The target is a histone deacetylase.

Target sequence: MDVKEETIMKSDDILKTTHVWYASYGSNMNPERFYCYIQGGKPEGSTKTEKGCRDHTLPVEVRTLSLPYEAYFAHYADRWGGAPVFIDPNKGDKHSFFVCYLVTMEQYLDVMAQENGLLEVESELSRLVNDQTALLKGLYGKMMNVGTMDGFPIFTFTNPKRPEVESEFPPAIPYLKTILKGLMNQCGLLEEEAADYLLSLEGVSPAYTRSELIELAVDAQEKIK

Starting minibinder: EIDYTPEEKALRKNARELFTYMFEELGMTAKQVGRLAKKLFGGSPLFNLILDVYYDVADEEAR

Backbone model:
Amino acid sequence: MDVKEETIMKSDDILKTTHVWYASYGSNMNPERFYCYIQGGKPEGSTKTEKGCRDHTLPVEVRTLSLPYEAYFAHYADRWGGAPVFIDPNKGDKHSFFVCYLVTMEQYLDVMAQENGLLEVESELSRLVNDQTALLKGLYGKMMNVGTMDGFPIFTFTNPKRPEVESEFPPAIPYLKTILKGLMNQCGLLEEEAADYLLSLEGVSPAYTRSELIELAVDAQEKIK
Amino acid sequence: EIDYTPEEKALRKNARELFTYMFEELGMTAKQVGRLAKKLFGGSPLFNLILDVYYDVADEEAR
């Protein structure tokens, strides 16, 4: 993927944009999971039913990128029963896979609100536009502008601060399977490649071995429901 | 910065005092404190707020 799409769009152009790329790096890389945030529903392996966006229109386009933000597992998500994934908001040498969805600005904000259990987040749009970042309550409370692709800004969200200590809680199996589906089906990784990617992320080893992750990847390829 | 409610501020202060006590007075490791926090506060709608404080304290203690 072309990392040259990291150029930040000017604030005035962002205000005029019809759409934005929402860059996902976790369970939302799987469209079956992400579309529950758009249209409402309960994804496989989650205990929570998502409300959906005000606008239920599916994304205009889906694209995969590699961006220089290191992914890691930390904290705890009750809906999955384990640590969810984040990116370090500071650029580094390690790249992570992103599945980007071309959605409206309203849809991006509605997804952000659902992720953090907030009613709405429009009040923070001006800070994201002007300062390239905004801060809200919740696990994914840091909104970030991380580049431009095809004339649209690329937005994501993560935790404001990466913990220095290692995660106490491993990611849950259903959560990992959802991520593996995204890595294989959207990012085009083979089972062993997807397993090796996850194994490289802080928080996975030693709770999961390489062979266990490969088994999960194989199992995740079987579509159920 | 983040606009915490007075109740959230009080909870964060109390959580900080509790975790500091566990680390400094009880000599617990970050692993032990994190597991105990999950056992005591897991399932609460405020658990993530408590965990945020846990990470702040654990990082300080590791330095």
């Amino acid at each position: 993927m072309d990392v040259k799409e990291e150029t930040i769009m000017k604030s005035d152009d962002i205000l005029k944009t019809t759409h934005v790329w929402y860059a996902s790096y976790g369970s939302n890389m799987n469209p079956e999971r992400f579309y529950c945030y758009i249209q409402g529903g309960k994804p496989e392996g989650s205990t929570k039913t998502e409300k959906g966006c005000r606008d239920h229109t599916l994304p205009v386009e889906v694209r995969t990128l590699s961006l220089p933000y290191e992914a890691y597992f930390a904290h705890y998500a009750d809906r999955w029963g384990g640590a969810p994934v984040f990116i370090d908001p500071n650029k580094g040498d390690k790249h992570s896979f992103f599945v980007c969805y071309l959605v409206t600005m309203e849809q991006y904000l509605d997804v952000m609100a659902q992720e953090n259990g907030l009613l709405e987040v429009e009040s923070e749009l001006s800070r994201l536009v002007n300062d390239q970042t905004a801060l809200l309550k919740g696990l994914y409370g840091k909104m970030m502008n991380v580049g431009t692709m095809d004339g649209f800004p690329i937005f994501t969200f993560t935790n404001p601060k990466r913990p220095e200590v290692e995660s106490e809680f491993p990611p849950a199996i259903p959560y990992l399977k959802t991520i593996l589906k995204g890595l294989m089906n959207q990012c085009g990784l083979l089972e062993e490649e997807a397993a090796d990617y996850l194994l490289s992320l802080e928080g996975v080893s030693p709770a999961y071995t390489r062979s266990e992750l490969i088994e999960l990847a194989v199992d995740a390829q079987e579509k159920i429901k | 910065e983040i606009d915490y409610t007075p109740e959230e501020k009080a909870l964060r202060k109390n959580a900080r005092e509790l975790f500091t006590y566990m680390f400094e007075e009880l000599g617990m490791t970050a692993k032990q404190v994190g597991r105990l926090a999950k056992k005591l506060f897991g399932g609460s709608p405020l658990f993530n707020l408590i965990l945020d404080v846990y990470y702040d304290v654990a990082d300080e203690e590791a330095r």

All structures and binding outcomes here are computed predictions, not measurements.

## Round 1

In the starting design, our first incumbent, binder R35 forms a salt bridge with target E168, and binder L51 rests against target H75 and F169. What do the replacements R35->K and L51->W do?

Computed binding goes down, and the variant has no reliable placement on the target. Tryptophan may be too bulky here, or lysine may pair less well with the acid. The incumbent stays.

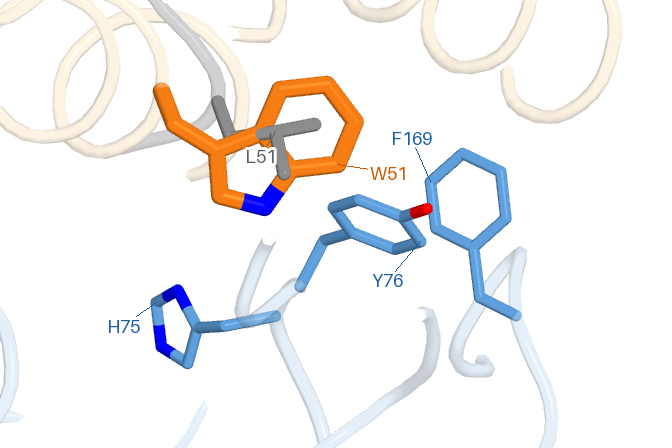
L51->W near target H75, Y76 and F169, with the old side chain gray, the new one orange and target residues blue. Only one of the repeated predictions is pictured each time, with dashes for its possible hydrogen bonds; the text goes by what most predictions agree on, which may be fewer bonds.

## Round 2

Binder E8, in the first helix, forms a salt bridge with target K137, while binder F47, in the third, lies against target Y76. How do E8->K and F47->M fare?

Computed binding goes down sharply, and the binding position becomes uncertain. One replacement turns an attraction into a likely repulsion and the other removes an aromatic partner for the tyrosine, so either could be responsible.

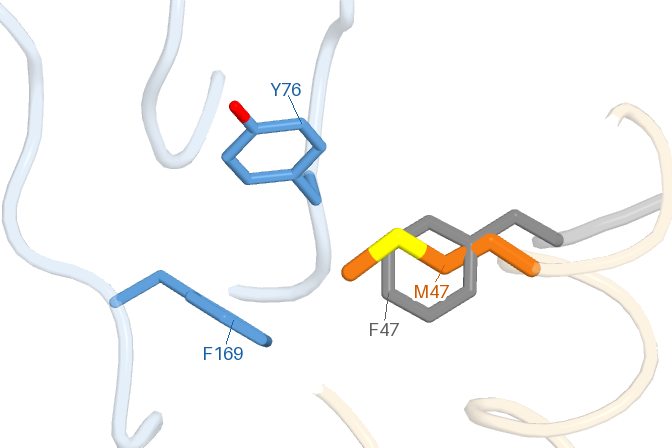
F47->M with target Y76 and F169.

## Round 3

In the binder's second helix, R35 pairs with target E168 and K38 leans on target Y76 and F169. What follows from R35->E and K38->P?

There is a large drop in computed binding, with no trustworthy model of the complex. Glutamate would face another acid, and proline, lacking a backbone NH, probably disrupts the helix.

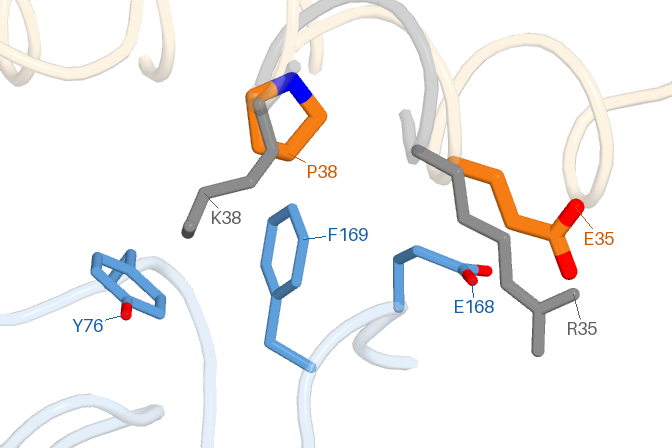
K38->P and R35->E, laid onto the earlier design's pose, with target Y76, E168 and F169.

## Round 4

Binder E8 pairs with target K137. The binder's last residue, R63, forms a salt bridge with target E164 but is also near the positive target K161. What happens with E8->Q and R63->K?

Computed binding goes far down, leaving the docking in doubt. Lysine keeps its charge whereas glutamine cannot form a salt bridge, which makes position 8 a plausible cause, though it is not tested alone.

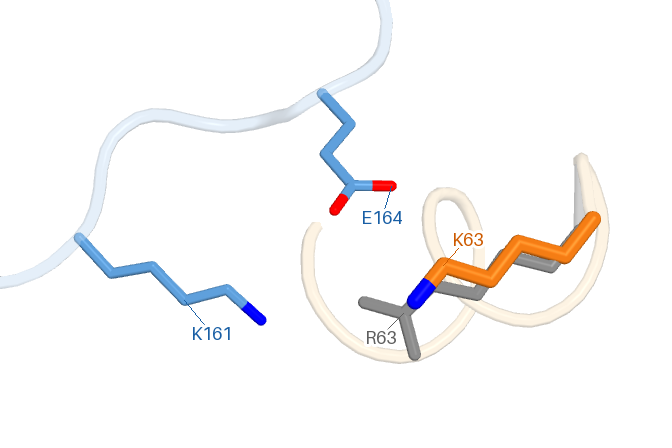
R63->K with target K161 and E164.

## Round 5

Binder G34, in the second helix, only grazes target E168 and F169, and binder R63 sits near target K161 and E164. What is the effect of G34->K with R63->V?

Computed binding goes down steeply, and no dependable arrangement emerges. Lysine may be too long for the space over position 34, while valine gives up the terminal salt bridge.

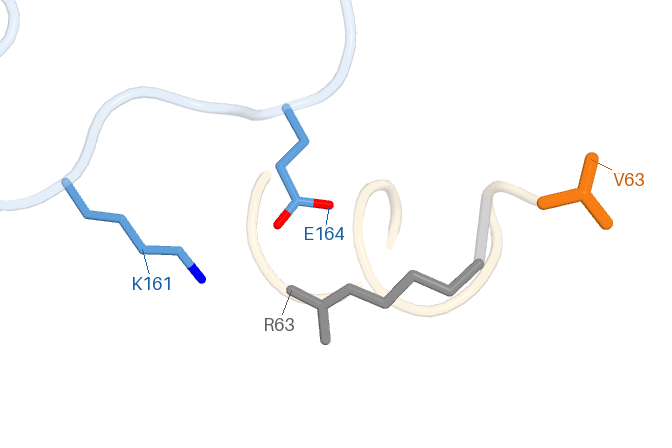
R63->V, laid onto the earlier design's pose, with target K161 and E164.

## Round 6

Binder G34 is just within reach of target E168 and F169, and binder A62, late in the third helix, brushes target V165. What comes of G34->A and A62->R?

Computed binding goes up by a large margin, and both replacements enter the incumbent. Binder A34 now nestles against target E168 and F169, and binder R62 lies along target V165. A methyl group probably fills a small gap and steadies the helix, while arginine's long stem offers more surface. Their separate shares are unknown.

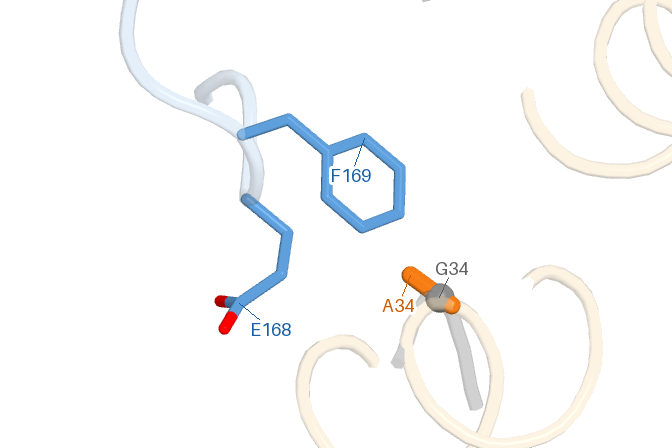
G34->A with target E168 and F169.

## Round 7

On the binder's third helix, D52 lightly touches target H75, and Y54 lightly touches target V165. Do D52->S and Y54->F make a difference?

Computed binding stays about level, so the incumbent remains. Binder S52 still grazes target H75, binder F54 has no consistent partner, and binder Y55 loses its contact with target V165. Both replaced residues are peripheral, which may explain the tolerance.

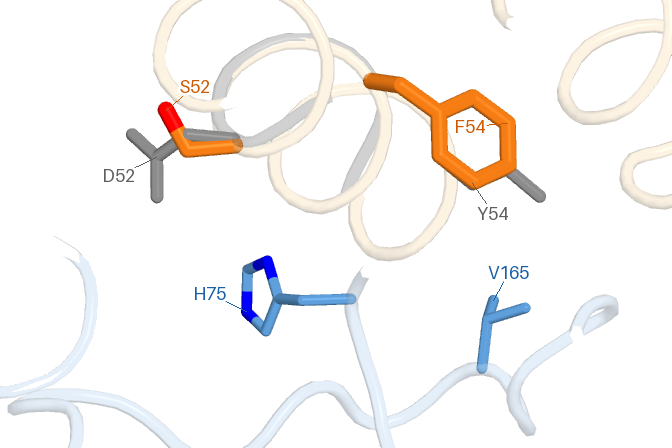
D52->S and Y54->F with target H75 and V165.

## Round 8

Binder Y54 skims target V165. Binder D59 sits against target P163 and E164 and hydrogen-bonds to the backbone of target E164 and V165, despite the nearby negative charge. What about Y54->F with D59->F?

Computed binding goes down. Binder F59 rests on target E164 and V165 without the hydrogen bonds, and binder F54 meets target E168. Elsewhere, binder F47 and N48 gain contacts while binder I2, K31 and R35 lose some. Since Y54->F was part of a neutral pair, losing the aspartate's backbone bonds is the likelier cause.

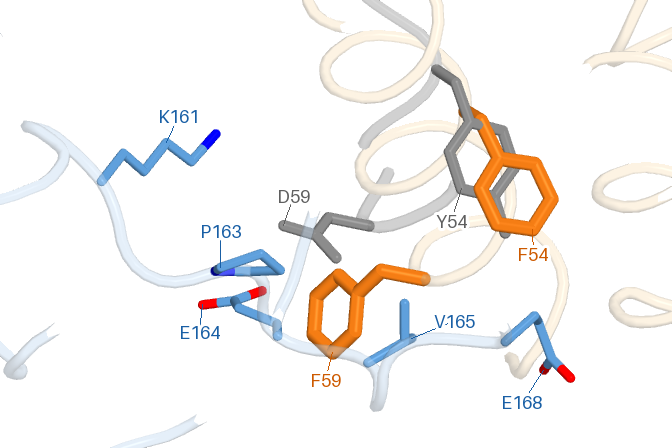
D59->F and Y54->F with target K161, P163, E164, V165 and E168.

## Round 9

Binder I2, in the opening loop, lies against target L135 and K137, and binder R35 pairs with target E168. Where do I2->E and R35->A lead?

They send computed binding down. Neither new residue keeps a lasting contact, although binder N48 gains a hydrogen bond to the backbone of target Y76. That apparently cannot repay the loss of a hydrophobic contact and a salt bridge.

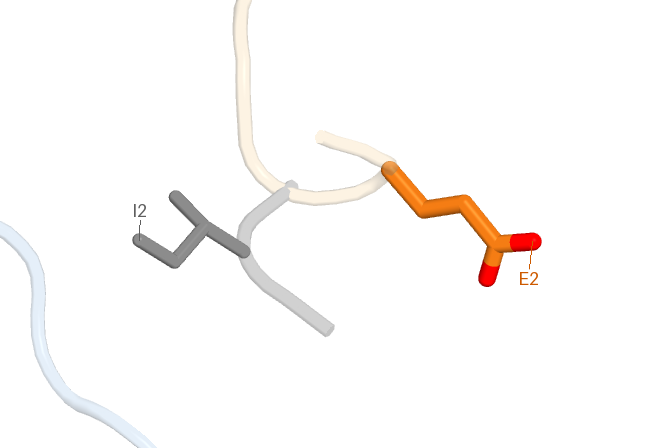
I2->E, with the old binder laid onto the new pose and no target residue close enough to draw.

## Round 10

In the third helix, binder N48 rests against target L139, and binder D56 now only brushes target K161. How does the design respond to N48->H and D56->S?

Computed binding goes down heavily. Binder H48 touches target G138 as well as L139, and binder S56 has no regular partner. The contacts do little to explain so large a fall; the ring may fit poorly, or the aspartate may have attracted the lysine from a distance.

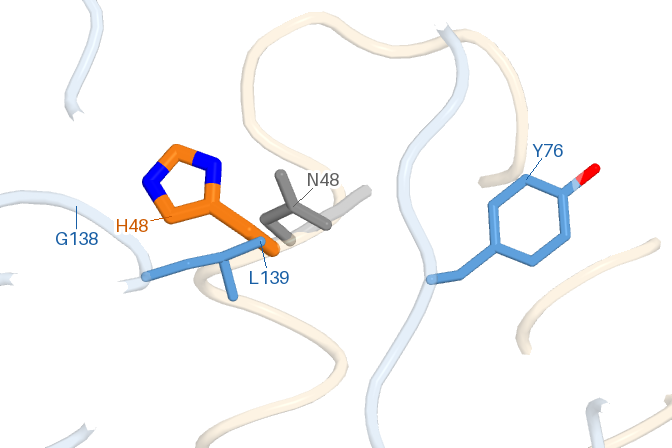
N48->H with target Y76, G138 and L139.

## Round 11

Binder K31, in the second helix, lies against target E168, and binder D59 bonds to the backbone of target E164 and V165. What results from K31->F and D59->E?

Computed binding goes a long way down, and the complex cannot be modelled with confidence. Phenylalanine removes a positive charge beside an acid, and glutamate's extra carbon may push its carboxylate past the backbone groups that aspartate reaches.

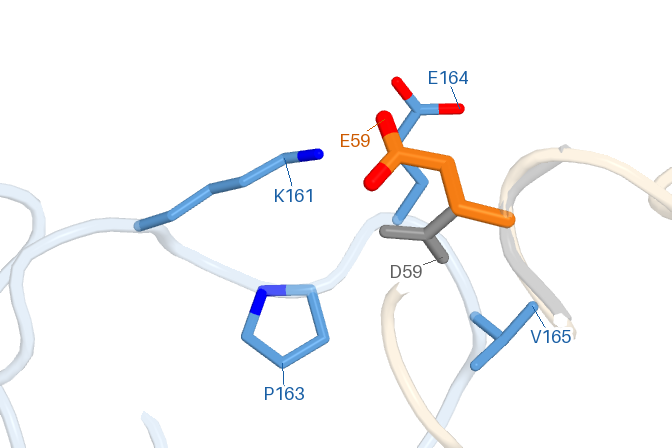
D59->E, laid onto the earlier design's pose, with target K161, P163, E164 and V165.

## Round 12

Binder A58 and R62, a helical turn apart, both contact target V165. What do A58->V and R62->V bring?

They bring computed binding down sharply. Binder V58 keeps its contact, but binder V62 hardly reaches target V165. Binder D59 gains a salt bridge with target K161 while losing its contact with target P163 and its bond to the backbone of target V165. Branched valines suit helices poorly and may unsettle this end of the interface.

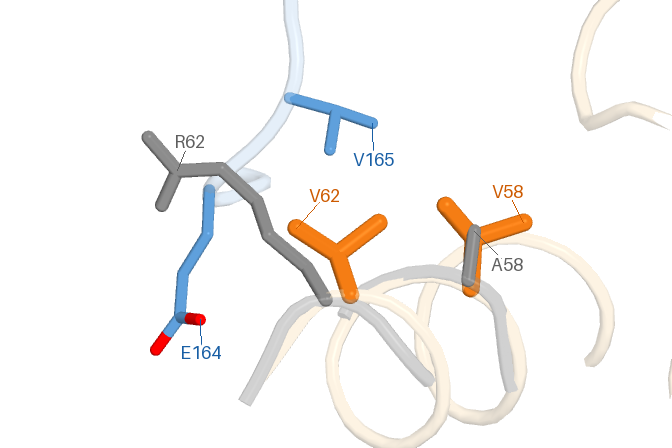
R62->V and A58->V with target E164 and V165.

## Round 13

Binder D3, in the opening loop, grazes target K137, and binder N48 sits against target L139. How do D3->Y and N48->I turn out?

Computed binding goes down. Binder Y3 and I48 touch the same partners as before, so the contacts give no clear reason. With histidine also in a losing pair, position 48 may prefer a smaller polar residue.

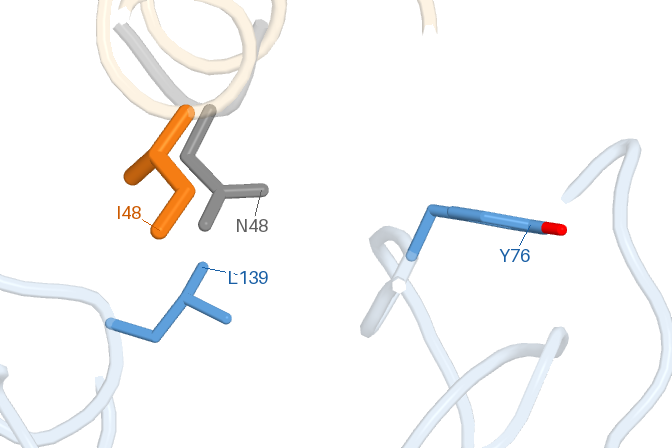
N48->I with target Y76 and L139.

## Round 14

Neither binder E24, in the first helix, nor binder L49, in the third, has a regular contact with the target. Do E24->Q and L49->I matter?

Computed binding is essentially unchanged, and neither is kept. The new residues also stay clear of the target, consistent with mild changes outside the interface.

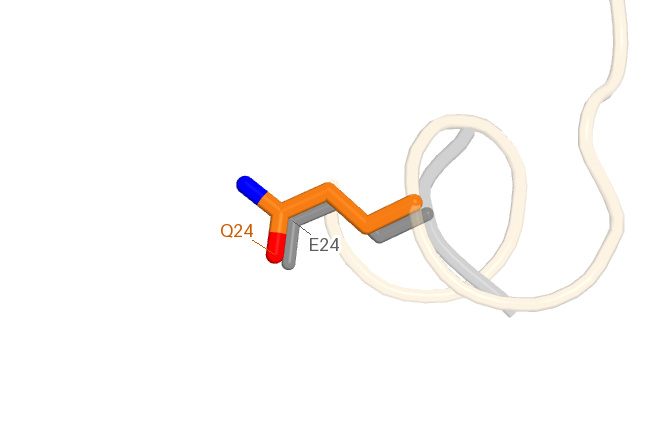
E24->Q, with no target residue close enough to draw.

## Round 15

Binder E24 makes no lasting target contact, and binder D52 just brushes target H75. What happens when E24->Q and D52->S are combined?

Computed binding goes up, and both join the incumbent. Binder Q24 remains out of contact and binder S52 still grazes target H75, so contacts do not explain the gain. Shedding negative charge may help near an acidic stretch of the target, but each replacement earlier belonged to a neutral pair, and neither can take the credit.

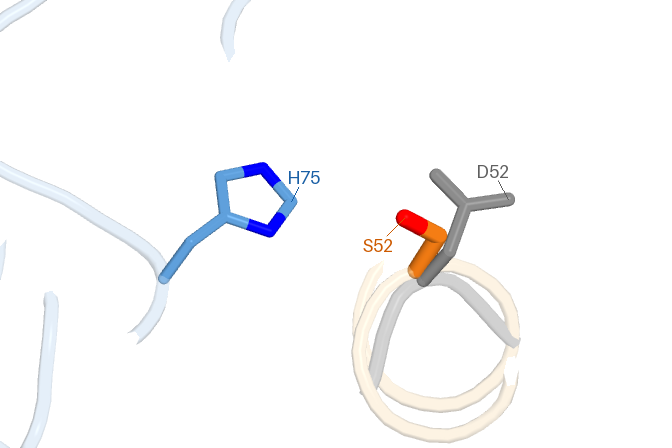
D52->S with target H75.

## Round 16

Binder E1 skims target R127, T133 and L135, while binder D59 touches target P163 and bonds to the backbone of target E164 and V165. What do E1->S and D59->A do?

Computed binding goes down. Binder S1 grazes only target L135, and binder A59 only rests on target E164. Binder N48 gains hydrogen bonds to target H75 and Y76, but binder I2 lets go of target K137, and binder R35 of target E168. As with phenylalanine at 59, the missing backbone bonds may let the binder shift.

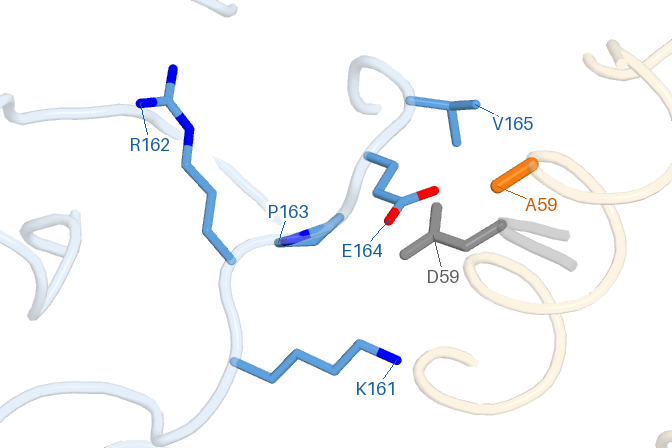
D59->A with target K161, R162, P163, E164 and V165.

## Round 17

Binder E8 pairs with target K137. Binder Y55, in the third helix, lies against target H75, P163 and V165 and hydrogen-bonds to the backbone of that histidine. What follows from E8->D and Y55->F?

Computed binding goes down substantially. Binder D8 keeps the salt bridge, and binder I2 gains target L136. Binder F55 keeps the ring contacts and adds target S167, but lacks the hydrogen bond. The missing hydroxyl is the likelier cause, though the shorter acid may contribute.

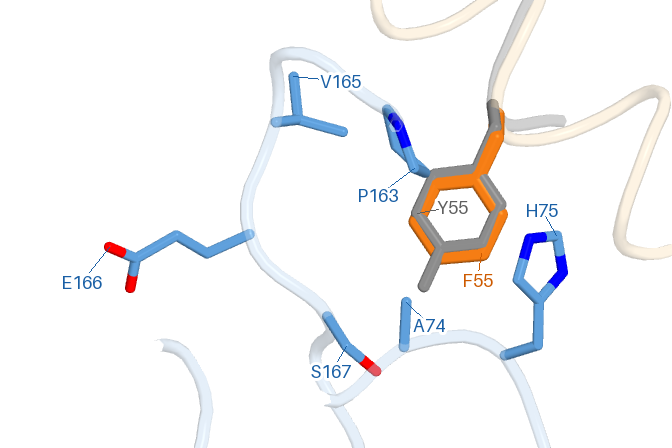
Y55->F with target A74, H75, P163, V165, E166 and S167.

## Round 18

Binder Y54 grazes target V165. In the current incumbent, binder R62 lies along target V165 and hydrogen-bonds to the backbone of target E164. How do Y54->M and R62->K compare?

Computed binding goes down. Binder M54 has no steady partner, and binder K62 only skims target E164 and V165. Binder Y55 trades its backbone bond from target H75 to target E168, while binder Y4 gains target K137 and binder D59 pairs with target K161. Charge alone seems insufficient at 62, where arginine's reach and hydrogen bonding probably count.

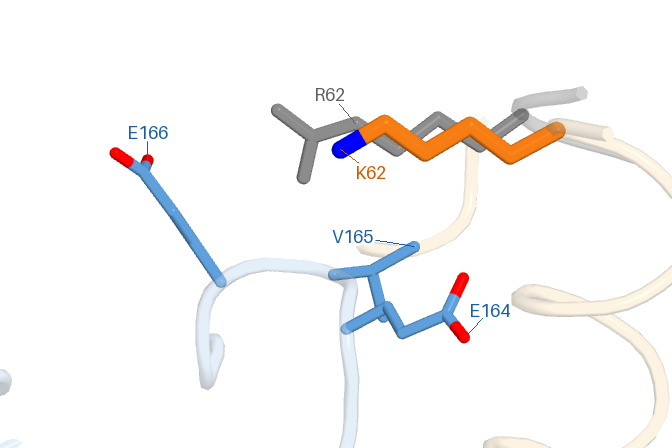
R62->K with target E164, V165 and E166.

## The final design

The best design comes from round 15 and carries G34->A, A62->R, E24->Q and D52->S. Its computed binding is far above the start's, and its interface is predicted with confidence.

Final sequence: EIDYTPEEKALRKNARELFTYMFQELGMTAKQVARLAKKLFGGSPLFNLILSVYYDVADEERR

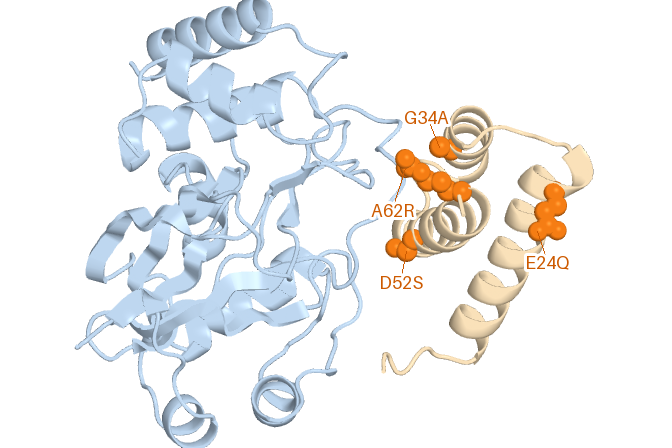
The whole final complex, with the target pale blue, the binder pale orange and side chains that differ from the start as orange spheres.

## What this target wants

Because replacements came in pairs, single-position preferences are inferences. The predictions favor a third helix that hydrogen-bonds to the target's loop backbone: binder Y55 to target H75, binder D59 to target E164 and V165, and binder R62 to target E164. Around these, they favor compact A58 against target V165, L51 against target H75 and F169, aromatic F47 against target Y76, and polar N48 beside target L139.

On the binder's second helix, they favor a small alanine at 34, positive K31 and R35 by target E168, and K38 across target Y76 and F169. Near the binder's start, they favor hydrophobic I2 against target L135 and glutamate at 8 opposite target K137. Neutral residues at binder positions 24 and 52 are favored together.

The predictions argue against reversing salt-bridge charges, placing proline in a helix, or adding bulk at binder positions 34, 48, 51 and 58. Even close substitutes at 55, 59 and 62 appear only in designs with lower computed binding, suggesting that the exact position of each hydrogen-bonding group matters more than extra contact.